# Designing a minibinder for an Actinomycetaceae DUF2241 domain-containing protein

Target sequence: MLSDSIYVMTETHALDQILATLDPTNAGEYVFAIVDEVPAGTHPFAVIRDEDKLTAVLPVDEAEAAGLPTEKRYAHIFLGLQADLDSIGITATIAQILSARSIAANPIACARHDHFFVQADRAQEAAALIADLGKNARGWLPNA

Starting binder sequence: SEAEREAIREMAALVRQARRLSGPDLDEIQRILLRMKLEIVLREYGFDDEADRVDAMSNEEFMRYADEVLEAARRQ

The two are predicted to dock like this:
């Protein structure tokens, strides 16, 4: 009667191990600009081919200098966690924590780190909620 | 089925641990974390429809569901 429960508990344990490493920091304000090409002299966080246009995630100051709209500003919440792109439940849990407080989550998954972008005026609350998630997840770990 | 019994056992263990960590009423963050964990268990055992129902529950419905999981495990 040895069950698959050990393997399922491993998946929720992996979730706890990764979430416990959350160490959110506000890494600055950005805009998500729609452009035909990356503006010269800018240092985008990300450039994403979105069909016939690019989305350039640019520091607000660089977007202003390039003459791009900057009314919609987003805080970059660097999570500090290192997660495999195949990890289950990380992004969903963070998004649900933010959604419970009516904070829109805009994740960008990278090879080593996950990042979240939230409305700039919600940055402090979002970072606090994510830090509390990490604290709660740490309680599930052995010898926490 | 055996898969159902195993899923209930594993979910009950998670519910008990969440309550040890946060008390019987669970705070908001622990409730959200517990809900995600129960959905993971249900999907791993192939109960996607049940996981979808858990996802859609109100907070009050979810807390009743957690009690029902504990009760179902006790009857096994």
């Amino acid at each position: 009667m040895l069950s698959d429960s050990i393997y399922v508990m491993t998946e929720t344990h992996a979730l706890d191990q990764i979430l416990a490493t959350l160490d959110p920091t506000n890494a600055g304000e950005y805009v998500f600009a729609i452009v035909d090409e990356v503006p010269a002299g800018t240092h985008p966080f990300a450039v994403i081919r979105d069909e016939d246009k690019l989305t350039a995630v640019l520091p607000v100051d660089e977007a202003e200098a390039a003459g791009l709209p900057t009314e919609k500003r987003y805080a970059h919440i660097f999570l500090g966690l290192q997660a495999d792109l195949d990890s289950i439940g990380i992004t969903a849990t963070i998004a649900q924590i933010l959604s419970a407080r009516s904070i829109a989550a805009n994740p960008i998954a990278c090879a080593r780190h996950d990042h979240f972008f939230v409305q700039a005026d919600r940055a402090q609350e979002a970072a606090a909620l994510i830090a509390d998630l990490g604290k709660n997840a740490r309680g599930w770990l052995p010898n926490a | 089925s055996e898969a159902e019994r195993e899923a209930i056992r594993e979910m009950a263990a998670l519910v008990r641990q969440a309550r040890r960590l946060s008390g019987p009423d669970l705070d908001e963050i622990q409730r959200i974390l517990l809900r995600m964990k129960l959905e993971i268990v249900l999907r791993e055992y192939g109960f996607d429809d049940e996981a979808d129902r858990v996802d859609a529950m109100s907070n009050e419905e979810f807390m009743r569901y957690a009690d029902e999981v504990l009760e179902a495990a006790r009857r096994q």

All structures and binding outcomes here are computed predictions, not laboratory measurements.

## Leucine 14 to asparagine; aspartate 27, glutamate 28 and aspartate 55 to tyrosine

How does the starting binder respond to these four substitutions?

Prediction: They greatly impair modelled binding, and no reliable complex emerges. Originally, binder Leu14 lies against target Met9 and Trp140, Glu28 pairs with target Arg101, and Asp55 hydrogen-bonds to target Gln96. Any of these could matter. The starting binder remains the working design.

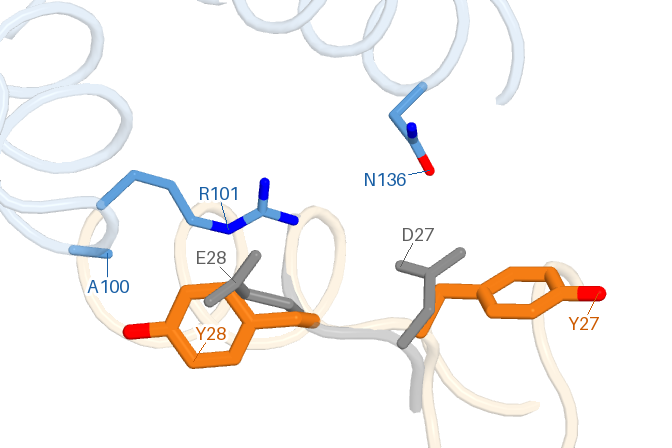
Tyrosines replacing binder Asp27 and Glu28, overlaid on the earlier pose, with old side chains gray, new ones orange and target Ala100, Arg101 and Asn136 blue. Here and below, any dashes link polar atoms that lie close in one sampled model; the discussion ignores those that don't recur across predictions.

## Glutamate 10 to glutamine, glutamate 39 to valine, tyrosine 45 to phenylalanine, methionine 63 to glutamate

What comes of these changes across helices 1, 2 and 4?

Prediction: The score is essentially unchanged, and none is kept. Binder Gln10 still meets target Val8 and Met9 and hydrogen-bonds to the target's Ser5 backbone. Binder Phe45 preserves its Val8 contact, while positions 39 and 63 have no lasting partner before or after.

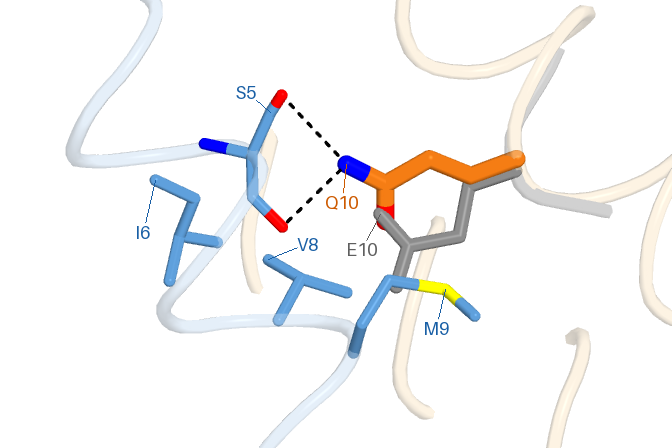
Binder glutamate 10 to glutamine, beside target Ser5, Val8 and Met9.

## Methionine 36 to threonine

Does a shorter, polar side chain matter here in helix 2?

Prediction: Modelled binding holds level, so methionine stays. Binder Met36 rests on target Ala92, whereas threonine only grazes target Leu15 and Thr93, suggesting that the Ala92 contact contributes little.

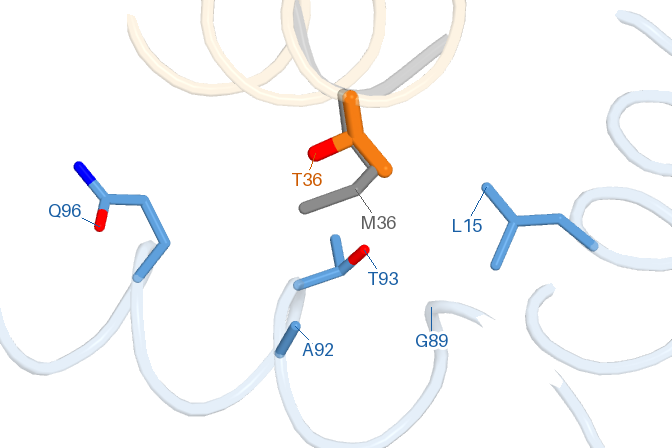
Binder methionine 36 to threonine, near target Leu15, Ala92 and Thr93.

## Glutamate 6 to arginine

What does reversing a charge early in helix 1 do?

Prediction: The variant scores about the same and is set aside. Binder Glu6 scarcely reaches target Asp4, while arginine forms a salt bridge with it. Competition from water may offset that gain.

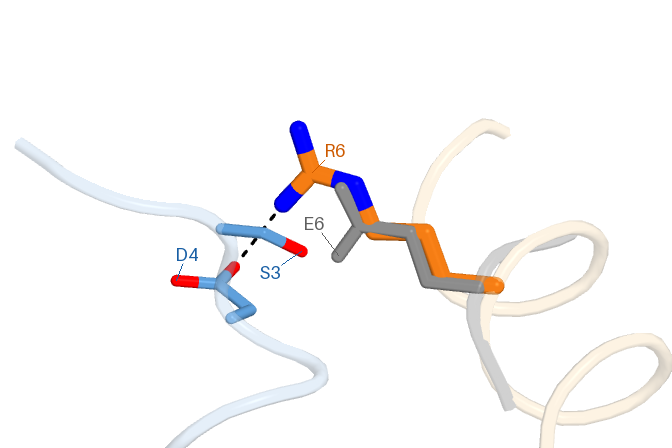
Binder glutamate 6 to arginine, beside target Ser3 and Asp4.

## Glutamate 10 to glutamine, leucine 14 to glycine, isoleucine 40 to proline, glutamate 44 to aspartate

How do helices 1 and 2 take these substitutions?

Prediction: The variant is far inferior by the score and cannot be placed with confidence. It removes the side chains of binder Leu14, which touches target Trp140, and Ile40, which touches target Thr12. Glycine and proline may also destabilize the helices.

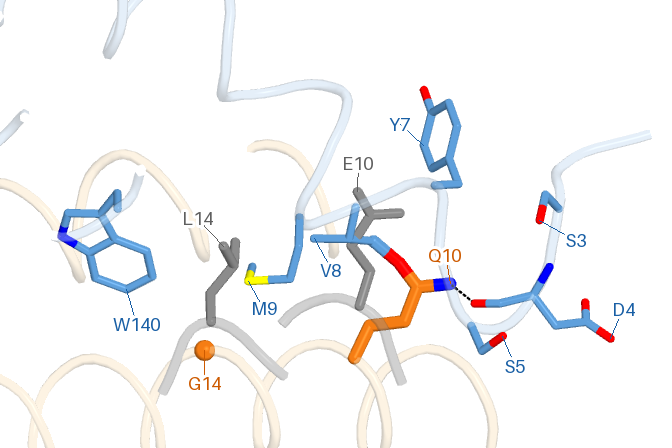
Binder glutamate 10 to glutamine and leucine 14 to glycine, near target Val8, Met9 and Trp140.

## Glutamate 10 to isoleucine, glutamine 30 to proline, tyrosine 45 to histidine, methionine 63 to aspartate

What follows when three contact residues change along with one in helix 4?

Prediction: The combination is expected to improve binding and becomes the working design. In helix 2, binder Pro30 rests against target Asn136, replacing glutamine's hydrogen bonds to target Asn136 and Trp140. Binder Ser22 gains a hydrogen bond to Asn136 as binder Ile29 loses touch with it. Binder Ile10 and His45 give up their predecessors' contacts around target Val8, and Asp63 has none. These contacts do not readily explain the gain, and no substitution can be credited alone.

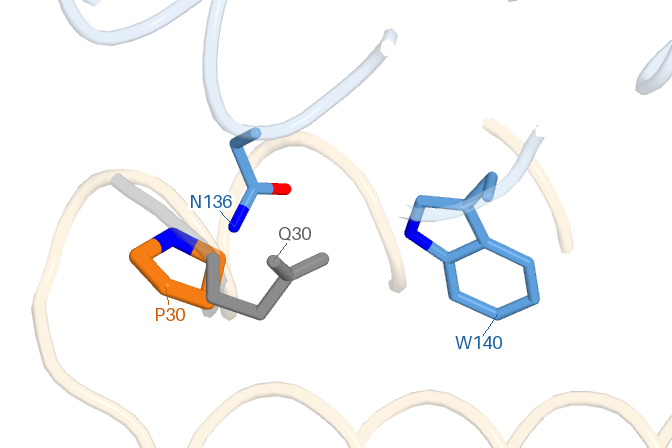
Binder glutamine 30 to proline, beside target Asn136 and Trp140.

## Isoleucine 32 to proline

What does another proline in helix 2 bring?

Prediction: It impairs computed binding and is dropped. Both residues touch target Gln96 and Ile97, and binder Leu33 and Met36 even gain contact with target Leu15. The cost may lie in the backbone, since proline cannot donate a helical hydrogen bond.

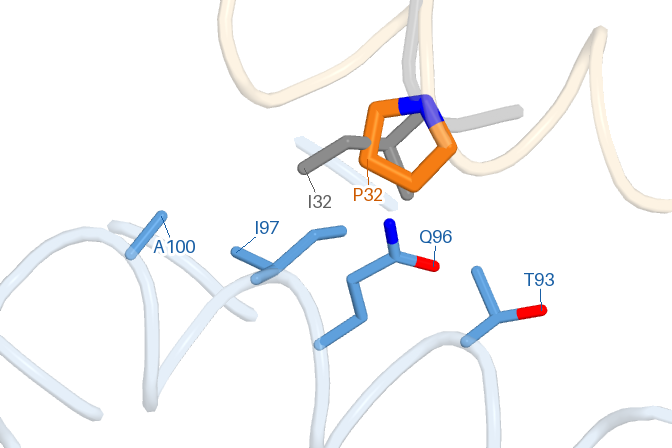
Binder isoleucine 32 to proline, against target Gln96 and Ile97.

## Leucine 14 to histidine, alanine 18 and isoleucine 32 to glycine, lysine 37 to glutamate

How does the binder fare with a histidine, two glycines and a charge reversal?

Prediction: It is greatly inferior by the score, with no dependable placement. In the working design, binder Leu14, Ala18 and Lys37 all touch target Trp140, and Lys37 pairs with target Asp16. Glutamate might repel that aspartate, while the glycines could loosen both helices.

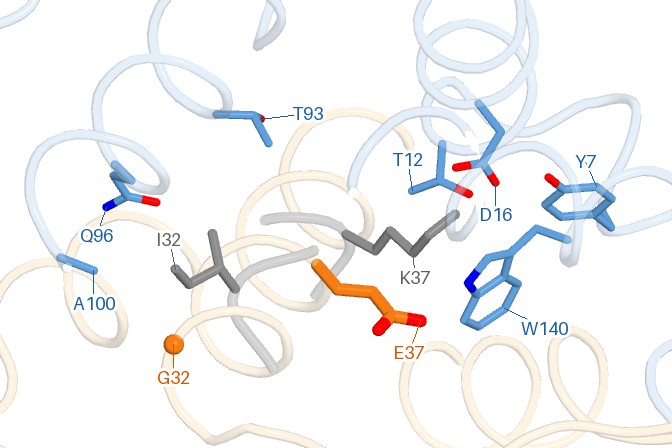
Binder lysine 37 to glutamate and isoleucine 32 to glycine, overlaid on the earlier pose near target Asp16, Gln96 and Trp140.

## Leucines 21 and 33 to valine, glutamate 28 to tryptophan, lysine 37 to threonine

What if three interface side chains shrink and one grows?

Prediction: Modelled binding is severely impaired, leaving the binder's position uncertain. The shorter residues may fall short of target Trp140, Asn136 and Ala137. Neither tryptophan nor threonine can reproduce the salt bridges to target Arg101 and Asp16.

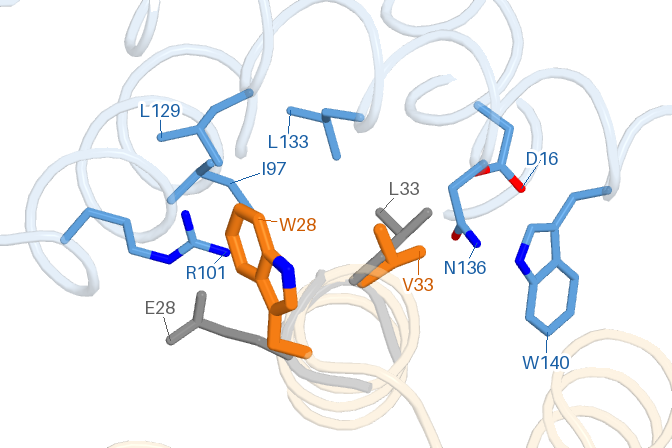
Binder glutamate 28 to tryptophan and leucine 33 to valine, overlaid on the earlier pose near target Arg101, Leu133 and Asn136.

## Glutamine 17 to lysine

Does a positive charge suit this site in helix 1?

Prediction: Lysine is superior by the score and joins the working design. Glutamine touches target Leu2 and Trp140. Lysine forms a salt bridge with target Asp4, lies along target Tyr7 and Trp140, and hydrogen-bonds to the Trp140 backbone. Its hydrocarbon stem and charged tip seem to fit these aromatic and acidic neighbors. Binder Ile10 and Ala13 also gain contact with target Ile6, although binder Ser22 loses its hydrogen bond.

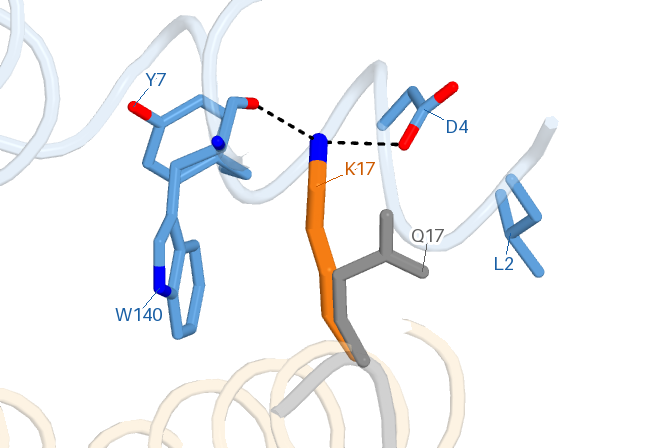
Binder glutamine 17 to lysine, among target Leu2, Asp4, Tyr7 and Trp140.

## Lysine 17 to phenylalanine

How does an aromatic ring compare at the same site?

Prediction: It is expected to impair binding sharply, and no convincing complex is found. Phenylalanine can supply neither the salt bridge to target Asp4 nor the hydrogen bond to target Trp140. Since neutral glutamine is tolerated, the ring's rigid bulk or lack of polarity probably matters too.

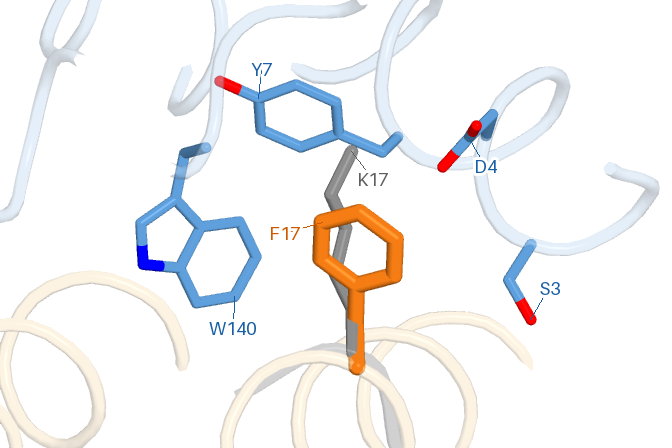
Binder lysine 17 to phenylalanine, overlaid on the earlier pose near target Asp4, Tyr7 and Trp140.

## Methionine 36 to valine

What about a short, branched, nonpolar residue in helix 2?

Prediction: Valine improves modelled binding and is carried forward. Its contact is with target Thr93 instead of Ala92, and binder Leu33 now reaches target Leu133. Similarly shaped threonine makes no difference in the starting design, so being both compact and nonpolar may be what helps.

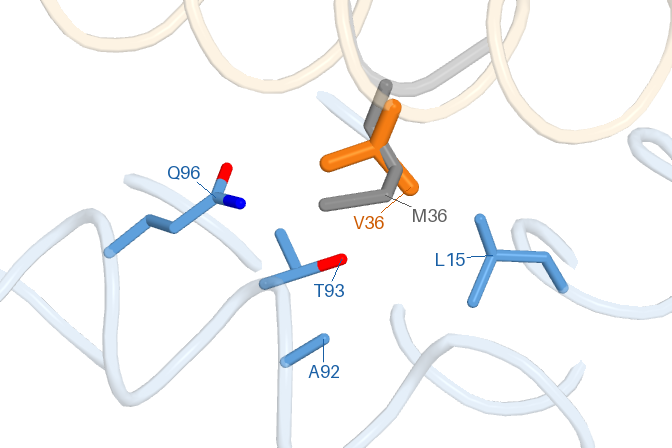
Binder methionine 36 to valine, near target Ala92 and Thr93.

## Isoleucine 40 to methionine

Does a more flexible side chain one turn further along change anything?

Prediction: The score hardly moves, and isoleucine stays. Methionine retains contact with target Thr12 and trades target Ile88 for Glu11, apparently an even exchange.

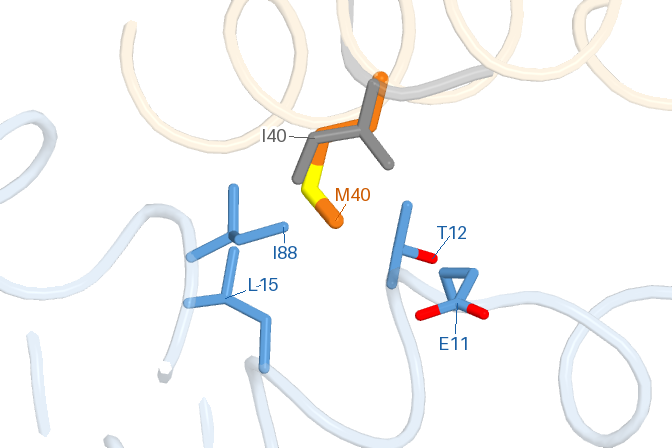
Binder isoleucine 40 to methionine, near target Glu11, Thr12 and Ile88.

## Lysine 17 to phenylalanine, arginine 20 to methionine, glutamate 28 to arginine, leucine 33 to serine

What happens when three charged residues and a leucine change together?

Prediction: The result is far inferior by the score, with no trustworthy binding arrangement. The binder loses its salt-bridge partners for target Asp4 and Arg101, plus the leucine lying against target Leu133, Asn136 and Ala137. Binder Phe17 is very damaging alone, so the others' share is unknown.

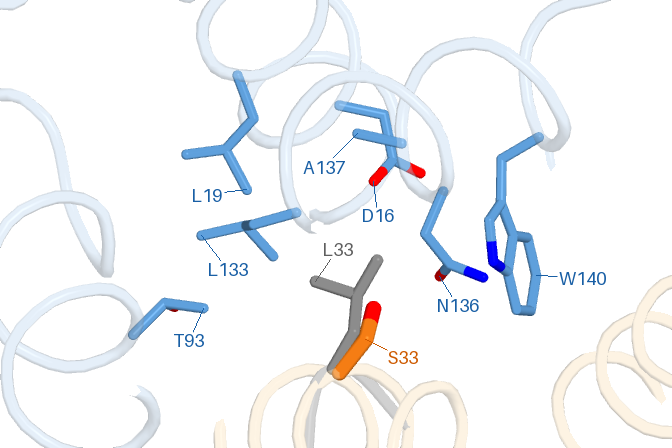
Binder leucine 33 to serine, overlaid on the earlier pose near target Leu133, Asn136 and Ala137.

## Leucine 14 to isoleucine

Does moving a side-chain branch in helix 1 matter?

Prediction: Computed binding is impaired, so leucine remains. Both isomers touch target Trp140, but binder Ile10 and Ala13 lose target Ile6, and binder Lys17 loses its bridge to target Asp4. Branching nearer the backbone may shift the helix.

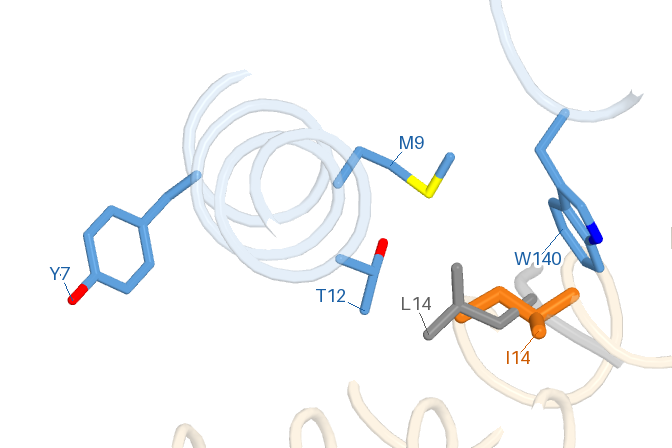
Binder leucine 14 to isoleucine, near target Tyr7 and Trp140.

## Proline 30 to tyrosine

How does a large aromatic residue fare early in helix 2?

Prediction: It is much inferior by the score and is discarded. Tyrosine keeps the contact with target Asn136 and adds a hydrogen bond, while binder Ile40 and Glu44 gain contacts with target Glu11. However, binder Ala13, Ile29 and Leu33 lose target Ile6, Leu129 and Ala137, respectively. That lost packing may outweigh the gains.

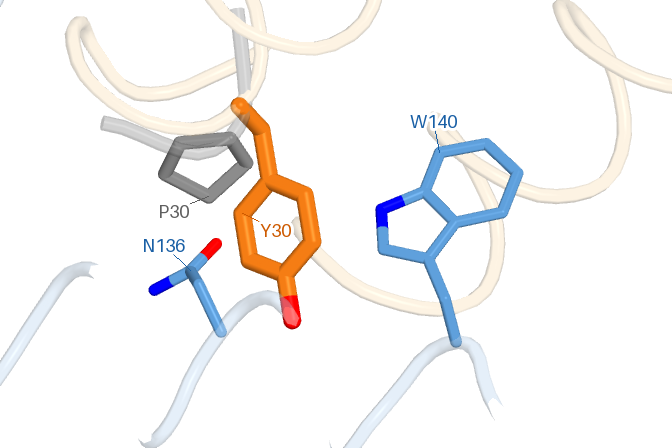
Binder proline 30 to tyrosine, beside target Asn136 and Trp140.

## Isoleucine 10 to valine

What does trimming one carbon from this helix 1 residue do?

Prediction: Expected binding is much the same, and isoleucine is retained. Either side chain reaches target Ile6, so the extra carbon seems dispensable.

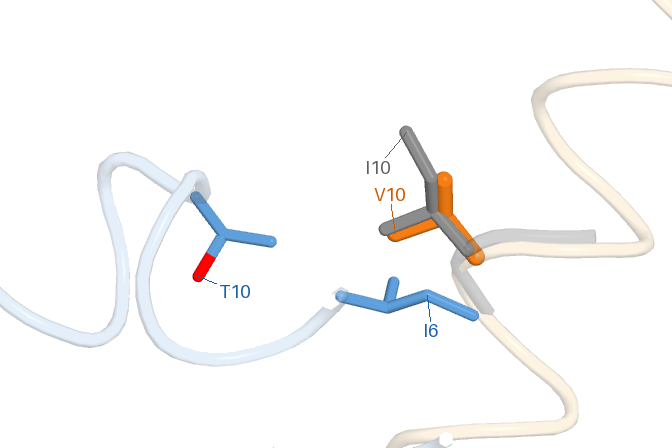
Binder isoleucine 10 to valine, near target Ile6 and Thr10.

## What the target wants from a binder

The best design, far superior to the start by the score, carries Ile10, Lys17, Pro30, Val36, His45 and Asp63.

Final sequence: SEAEREAIRIMAALVRKARRLSGPDLDEIPRILLRVKLEIVLREHGFDDEADRVDAMSNEEFDRYADEVLEAARRQ

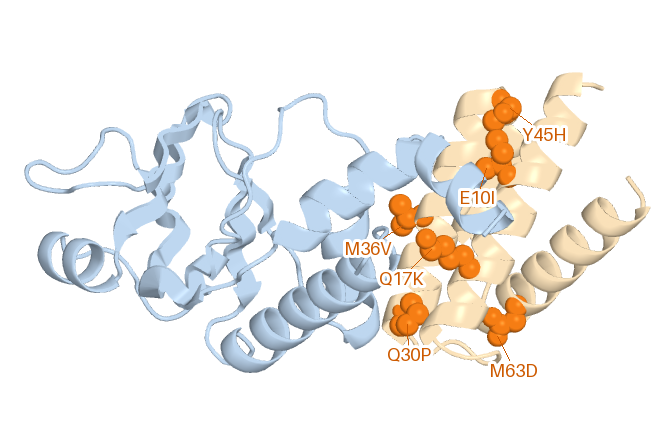
The final complex, with the target pale blue, the binder pale orange and substituted side chains as orange spheres.

In helix 1, the predictions favor nonpolar Leu14, Ala18 and Leu21 around target Trp140, with positive Lys17 and Arg20 facing target Asp4. In helix 2, they favor hydrophobic Ile29, Ile32 and Leu33 on the patch around target Ile97 and Leu133, Pro30 against target Asn136, and compact Val36 on target Thr93. Binder Glu28 and Lys37 complement the charges of target Arg101 and Asp16. Single substitutions support the choices at binder positions 14, 17, 30, 32 and 36; the rest are inferred from contacts or combined changes.

Binder positions 10 and 40 tolerate similar nonpolar residues. The predictions argue against isoleucine at 14, phenylalanine at 17, tyrosine at 30 and proline at 32, and against removing salt bridges and nonpolar packing together.